# Fitting a minibinder to the helix and strand edge of a thioesterase domain

The binder covered a patch near the target's N-terminus, made up of a lysine-bearing helix, a neighboring β-strand and their adjoining loops. The target was a thioesterase domain-containing protein from unclassified candidate division Zixibacteria, and the binder was a 72-residue miniprotein.

Target sequence: MRISPSRVKIQLRKFKNTPFAQNLGIKIVKLKPGYAELSLAYQKRITQPYGFMHGGAIAALADTAAATSIHTLLEPEDKMVSIEMKVNYIAPVTKGRIFAGAKVIHKGRKTAVTDVDIKDSEGKLCAKSIVTYMLFPGGKIK

Starting binder: DLEVYVDDDRVSLKERDEKGRLVTAEFRLIPSDDPDDLKYELISVYIDGEDKTDDEDVAAIRRKRRREFVDN

The two are predicted to dock like this:
């Protein structure tokens, strides 16, 4: 039910088999109970017309980090889907890597809420997000 | 509580044992053409920042981490 070496390996394997995150190049950096840090590199192919990292890519990082942090508190068979997210874009991302620190701030039987800070390598806040997930203990989404 | 750090092909598992020592086990991903094949090998064990990889005093720790992370 909680993080352990064997459950971490299962989580890392599932993440490697997540095509959207892999296509963007989202990386897991750190895991601990109720927390995950993920990163994403600035890339020309994920920019918006002014050359900034696209807000959709930043949102994808926030959502992925939120899910990853929640999964550290779940059983391998439990399922989850996002039901709401809000992103405030604070500063443009024009180079380097950004890091999403996602912290579970609430977990009930049916829902979880995460607080996500997205910072560059120097600690500058680029975006902040709150993400809500619906939980399906035992793996039944229906 | 267990903390996990990932850097490219390396995974580090860090936690305190029952004696309060900070145990860090580092694993390396074994290259494979199969994307579903996620196999690791244990490459080091540190106790409170000191390399104890070949120390007999940590043999039980090495066996436990191999069983939990390598053999699964």

All structures and binding changes here came from computation, and none was measured. Each mutant was built on the working design, the best binder up to that point, and replaced it only if predicted to bind better.

## The first two binder strands

The first mutant was p.Tyr5Phe. Binder Tyr5 lay against target Lys30 and hydrogen-bonded to it. Predicted binding verdict, p.Tyr5Phe in the binder: steady. Phe5 kept the ring contact without the hydrogen bond, suggesting that the hydroxyl contributed little.

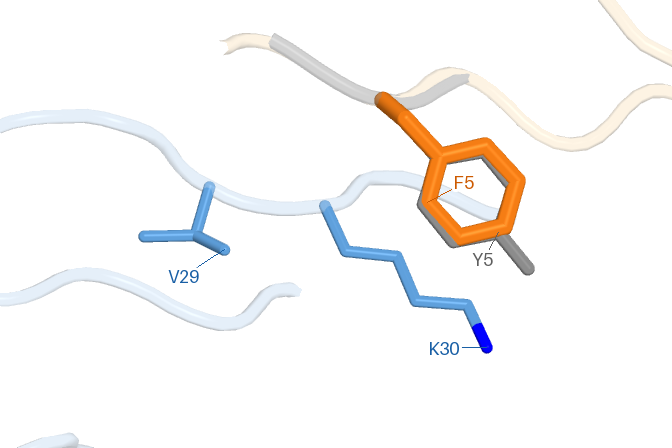
Close-up of p.Tyr5Phe near target Val29 and Lys30, with the old side chain gray, the new one orange and target residues blue. These views use one predicted model apiece and draw its polar contacts as dashes; the text follows the consensus of the predictions, so the two can differ.

In p.Ser12Thr, the original second-strand serine had no consistent target contact. For p.Ser12Thr against the target, the prediction was no effect. Threonine made none either, so its extra methyl probably had nothing to engage.

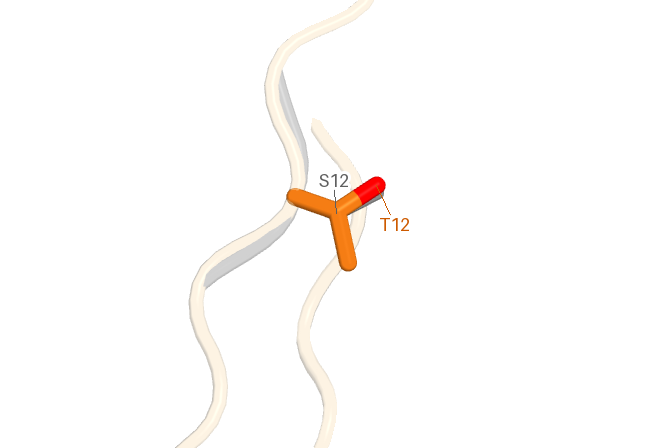
Close-up of p.Ser12Thr, with no target residue near enough to draw.

Next came p.Leu2Thr + p.Glu3Lys + p.Val4Ile. Binder Leu2 covered target Ile3, Ser4 and Pro5, and Glu3 touched target Lys32. Binder Val4 met target Val8 and Leu31, pairing backbones with the latter. Following these mutations, the modelled complex showed severely impaired binding. The binder could not be placed reliably. Lost hydrophobic cover, a positive charge beside target lysines and extra bulk were all plausible causes.

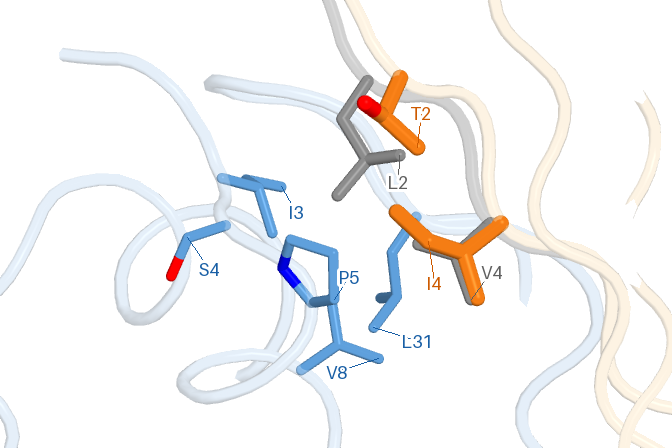
Close-up of p.Val4Ile and p.Leu2Thr with target Ile3, Ser4, Pro5, Val8 and Leu31.

## Strand pairing and the flanks of the target helix

In p.Val6Tyr + p.Leu38Ile + p.Arg65Pro, binder Val6 had touched target Ile28 and paired backbones with Val29. Binder Leu38 had rested on target Leu12, Arg13 and Lys16, while Arg65 grazed target Pro5. Predicted binding verdict: greatly worsened. No trustworthy arrangement emerged. Proline tends to disrupt helices like the one holding position 65, but the mutations could not be separated here.

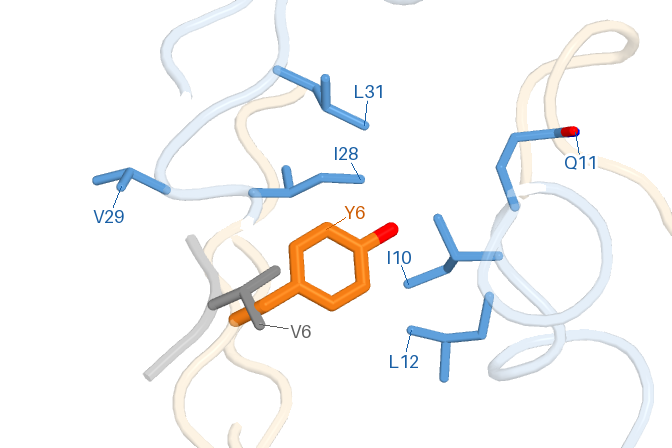
Close-up of p.Val6Tyr with target Ile10, Gln11, Leu12, Ile28, Val29 and Leu31.

The mutant p.Val4Ile + p.Leu38Ser + p.Phe69Asn changed the binder's strand valine, its loop leucine on the target helix, and Phe69. That phenylalanine lay against target Pro5 and Lys9, and its backbone hydrogen-bonded to Lys9. Against the target, this set was predicted to be strongly unfavorable.

The binder shifted. Ile4 kept target Leu31 but traded Val8 for Gln11, Ser38 only brushed target Lys9, and Asn69 had no lasting contact. Binder Leu2 also left its patch. Making two hydrophobic residues polar may have unseated the binder, despite some new contacts elsewhere.

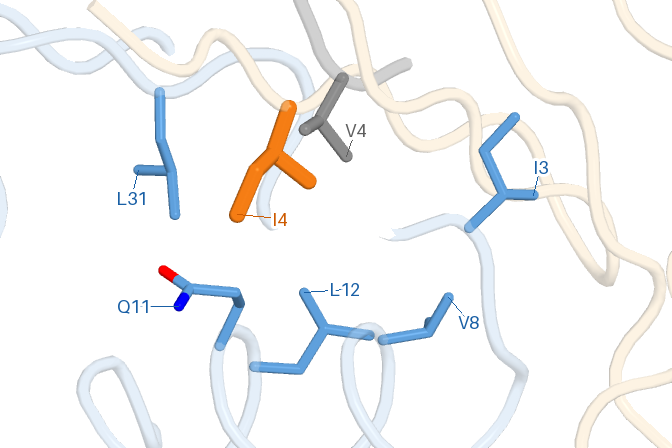
Close-up of p.Val4Ile with target Ile3, Val8, Gln11, Leu12 and Leu31.

In p.Glu3Ser + p.Val4Leu + p.Leu13Ile, the original residues touched target Lys32, the Val8 and Leu31 pair, and Pro5, respectively. Following these mutations, the complex showed impaired predicted binding. All three replacements kept their partners, although binder Val11 lost target Leu12. The contacts explained little, but leucine may have fitted the strand less well than valine.

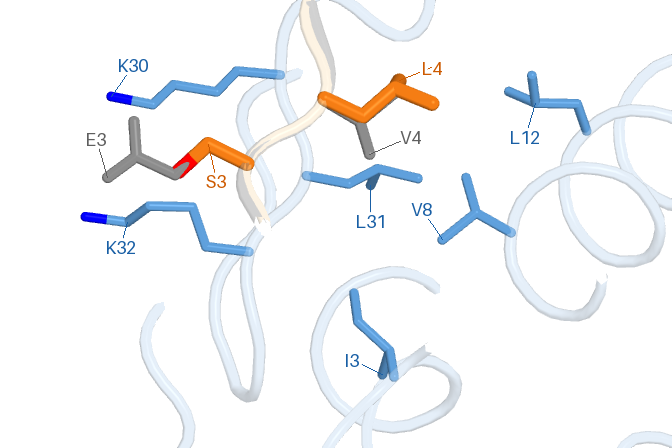
Close-up of p.Val4Leu and p.Glu3Ser with target Ile3, Val8, Leu12, Lys30, Leu31 and Lys32.

Then p.Val6Tyr appeared alone, replacing the valine that touched target Ile28 and paired with Val29. Computed binding verdict: greatly worsened. Tyr6 kept both interactions and also pressed against target Val29, so extra contact did not mean a better fit. The ring was probably too bulky for this junction, and could have been enough to account for the earlier triple mutant containing it.

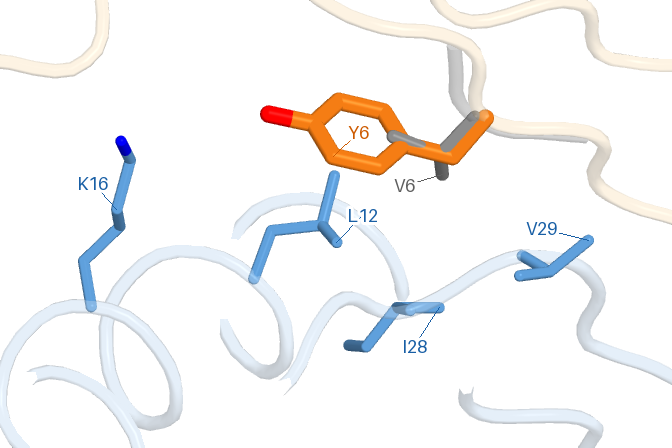
Close-up of p.Val6Tyr with target Leu12, Lys16, Ile28 and Val29.

## The rim near target Pro5 and Lys16

In p.Arg65Trp, the binder's helical arginine had only skimmed target Pro5. For p.Arg65Trp against the target, no effect was predicted. Trp65 settled against Pro5, a common pairing of aromatic ring and proline, but without evident benefit.

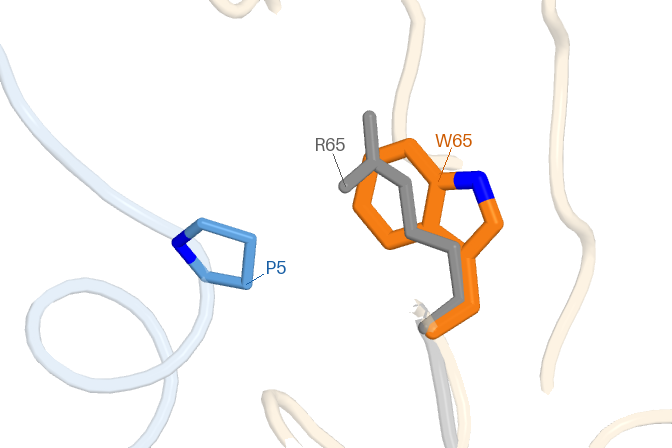
Close-up of p.Arg65Trp with target Pro5.

Next was p.Val11Leu + p.Leu29Glu + p.Tyr46Glu. Binder Val11 contacted target Leu12, Leu29 lightly touched target Lys16, and Tyr46 had no regular partner. Following these mutations, modelled binding was essentially unchanged. Leu11 and Glu29 only grazed those same partners, and Glu46 found none. Binder Asp36 gained contact and a backbone hydrogen bond with target Asn17, while Val70 lost its bond to target Lys9. These changes may have cancelled out.

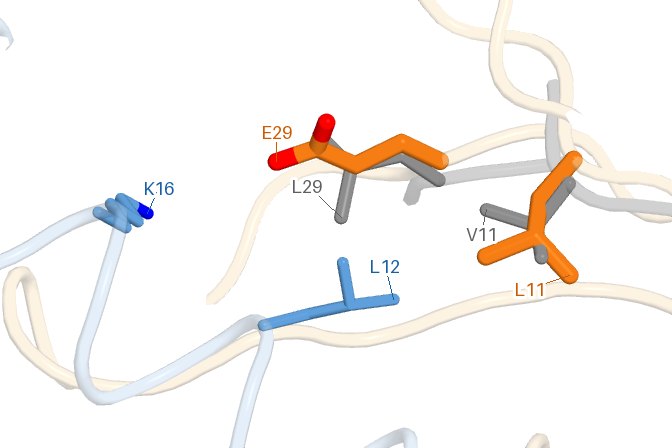
Close-up of p.Val11Leu and p.Leu29Glu with target Leu12 and Lys16.

The mutation p.Arg65Leu again replaced the arginine at the fringe of target Pro5. Predicted binding verdict: improved, and this mutant became the working design. Leu65 had no persistent target contact. Elsewhere, the backbone of binder Asp37 gained a hydrogen bond to target Lys16, and Val11 lost target Leu12.

Removing a positive charge could not be the whole explanation, since tryptophan did that too. Leucine favors helices and may have steadied the binder's own structure, an inference the contacts could not confirm.

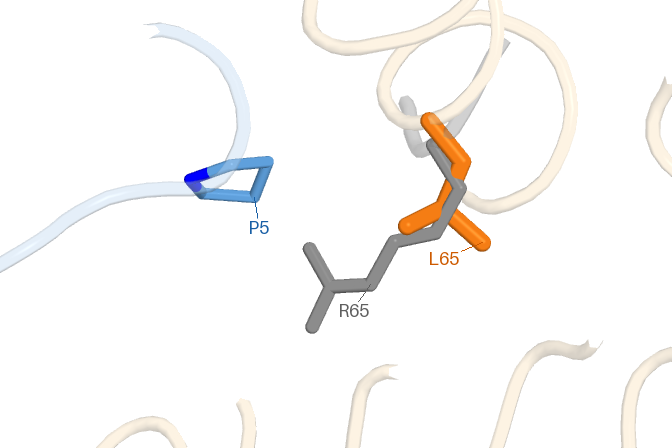
Close-up of p.Arg65Leu with target Pro5.

## The binder's helix tip and first strand

On the Leu65 background came p.Val4Trp + p.Glu68Gln + p.Val70Ser. Binder Val4 sat against target Val8 and Leu31, while the backbones of Glu68 and Val70 hydrogen-bonded to target Ser6 and Lys9, respectively. The prediction against the target was strongly unfavorable.

Trp4 kept the old contacts, reached target Pro5 and hydrogen-bonded to the target Ile3 backbone. Gln68 touched Pro5, but both helix-tip bonds disappeared. Binder Glu3 gained a salt bridge to target Lys30, while Asp1 lost target Pro33 and Leu2 lost target Ile3 and Ser4. The large indole may have displaced the binder's N-terminus, although its effect was not isolated.

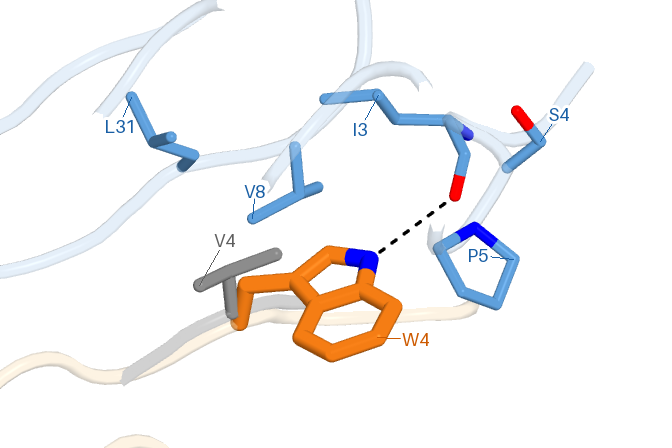
Close-up of p.Val4Trp with target Ile3, Ser4, Pro5, Val8 and Leu31.

In p.Glu3Ala + p.Glu68Trp + p.Phe69Met, binder Glu3 had brushed target Lys30 through Lys32, and Glu68 had bonded to the target Ser6 backbone. Binder Phe69 had spanned target Pro5, Lys9 and Leu12. Following these mutations, predicted binding was severely impaired.

Ala3 touched target Lys32, and Trp68 met Pro5 but lacked the Ser6 bond. Met69 kept its backbone bond to Lys9, yet its side chain reached only Pro5. Binder Asp37 and Val70 lost their backbone bonds too. Losing the broad ring, along with two acids facing a basic surface, plausibly contributed.

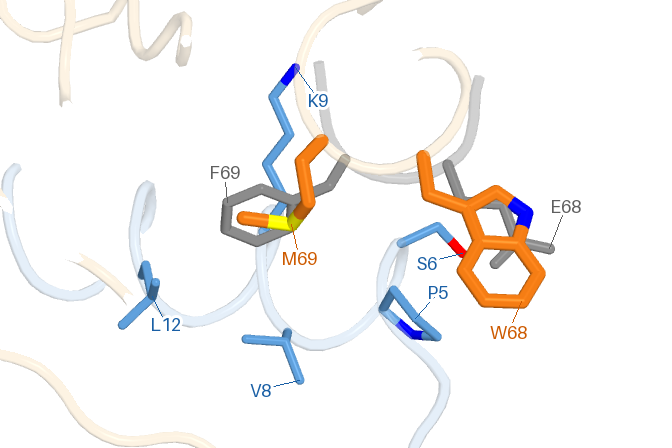
Close-up of p.Phe69Met and p.Glu68Trp with target Pro5, Ser6, Val8, Lys9 and Leu12.

The mutant p.Val4Ala + p.Asp36Ser + p.Val70Gly changed the valine against target Val8 and Leu31, an aspartate grazing target Arg13 and Asn17, and the valine bonded to target Lys9. Computed binding verdict: steady.

Ala4 kept Val8 and the backbone pairing, losing side-chain contact with Leu31. Ser36 remained peripheral, Gly70 only skimmed Lys9, and binder Asp37 lost its bond to target Lys16. New contacts from binder Tyr40 to target Lys9 and from Phe69 to target Val8 may have compensated. Position 4 seemed to tolerate shrinking better than growing.

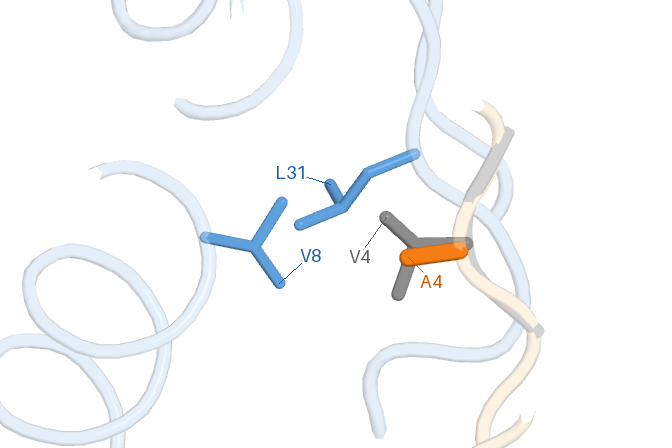
Close-up of p.Val4Ala with target Val8 and Leu31.

## The binder's loops and adjoining sheet

In p.Asp1Glu + p.Asp34Tyr + p.Tyr40Asn, binder Asp1 had rested on target Pro33, while Asp34 and Tyr40 made glancing contact with target Lys16 and Leu12, respectively. Against the target, the combination was predicted to be unfavorable.

Glu1 kept Pro33 and added a salt bridge to target Arg2, Tyr34 had no stable partner, and Asn40 grazed target Lys9. Binder Val11 regained target Leu12 as Leu38 lost it. Binder Asp71 gained a backbone bond to Lys9, but Asp37 and Phe69 lost theirs to the target lysines. Looser support along the target helix may have outweighed the exposed salt bridge.

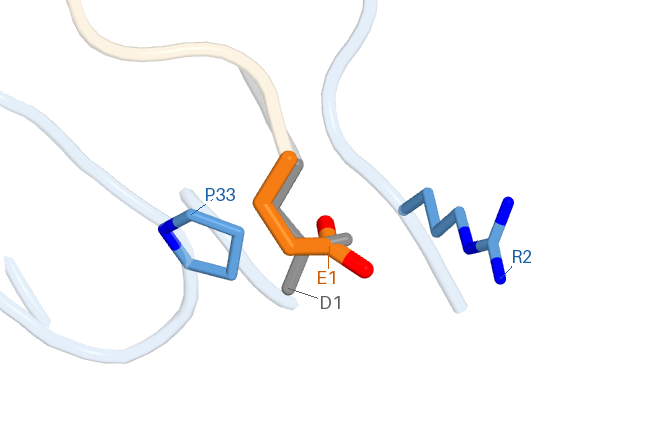
Close-up of p.Asp1Glu with target Arg2 and Pro33.

Next came p.Leu29Glu + p.Asp36Ser + p.Tyr40Phe. Binder Leu29 now had no consistent partner, Asp36 skimmed target Arg13 and Asn17, and Tyr40 brushed target Leu12. Following these mutations, the modelled complex showed improved binding, and all three joined Leu65 in the working design.

Glu29 formed a salt bridge with target Lys16, the Ser36 backbone hydrogen-bonded to target Asn17, and Phe40 lay against target Lys9. Binder Val11 also recovered target Leu12. An acid suits a lysine's charged tip, and a ring suits its hydrocarbon stem. Still, Glu29 and Ser36 had each appeared in neutral combinations and Phe40 was never tested alone, so no single mutation could be credited.

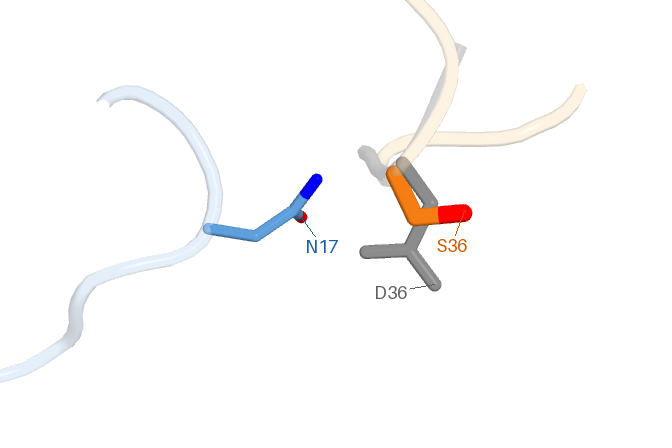
Close-up of p.Asp36Ser with target Asn17.

In p.Val4Ala + p.Tyr5Phe + p.Asp54Asn, binder Val4 had touched target Val8 and Leu31, Tyr5 had rested on target Lys30, and Asp54 had no regular contact. Predicted binding verdict: steady. Ala4 again kept Val8 and the backbone pairing, Phe5 stayed on Lys30, and Asn54 remained unengaged. Binder Glu68 gained contact with target Pro5. The preserved strand pairing probably made these changes tolerable.

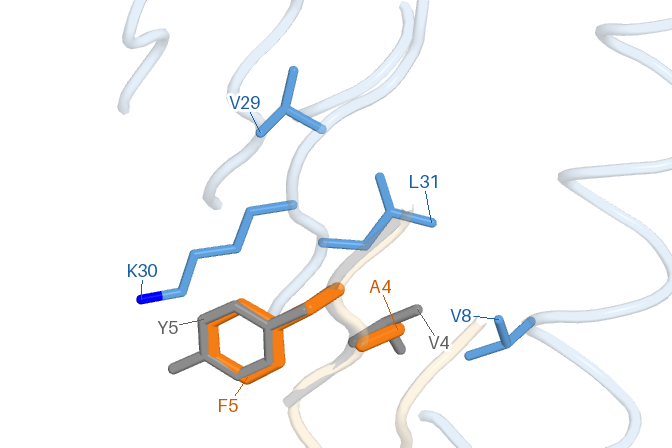
Close-up of p.Val4Ala and p.Tyr5Phe with target Val8, Val29, Lys30 and Leu31.

## The whole interface

The best design carried p.Leu29Glu + p.Asp36Ser + p.Tyr40Phe + p.Arg65Leu. It was predicted to bind far better than the starting binder, with a confidently modelled interface.

Final binder: DLEVYVDDDRVSLKERDEKGRLVTAEFREIPSDDPSDLKFELISVYIDGEDKTDDEDVAAIRRKLRREFVDN

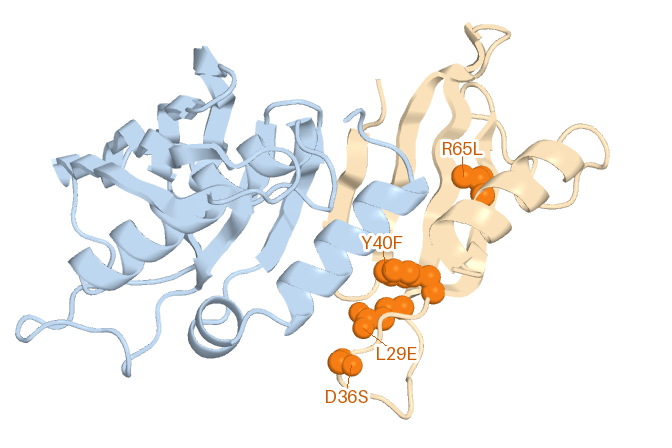
The final complex, with the target pale blue, the binder pale orange and side chains differing from the start as orange spheres.

The predictions favored a binder strand paired with target Val29 and Leu31, carrying compact side chains: valine or alanine at binder position 4, and valine at 6. Either tyrosine or phenylalanine at 5 served against target Lys30. Binder Leu2, Val11, Leu13, Leu38 and Phe69 supplied hydrophobic cover for the target helix and the loop before it.

The helix's lysines appeared to want polar partners too. Target Lys9 had binder Phe40 and Phe69 alongside it, plus backbone bonds from positions 69, 70 and 72. Target Lys16 had binder Glu29 and the Asp37 backbone, while target Ser6 and Asn17 bonded to the backbones of binder residues 68 and 36. Leucine was preferred at binder position 65, probably for indirect reasons.

The clearest thing to avoid was a bulky ring at binder position 6. Enlarging position 4 or replacing Leu2, Leu38 or Phe69 also accompanied weaker predicted binding, though only in combined mutants.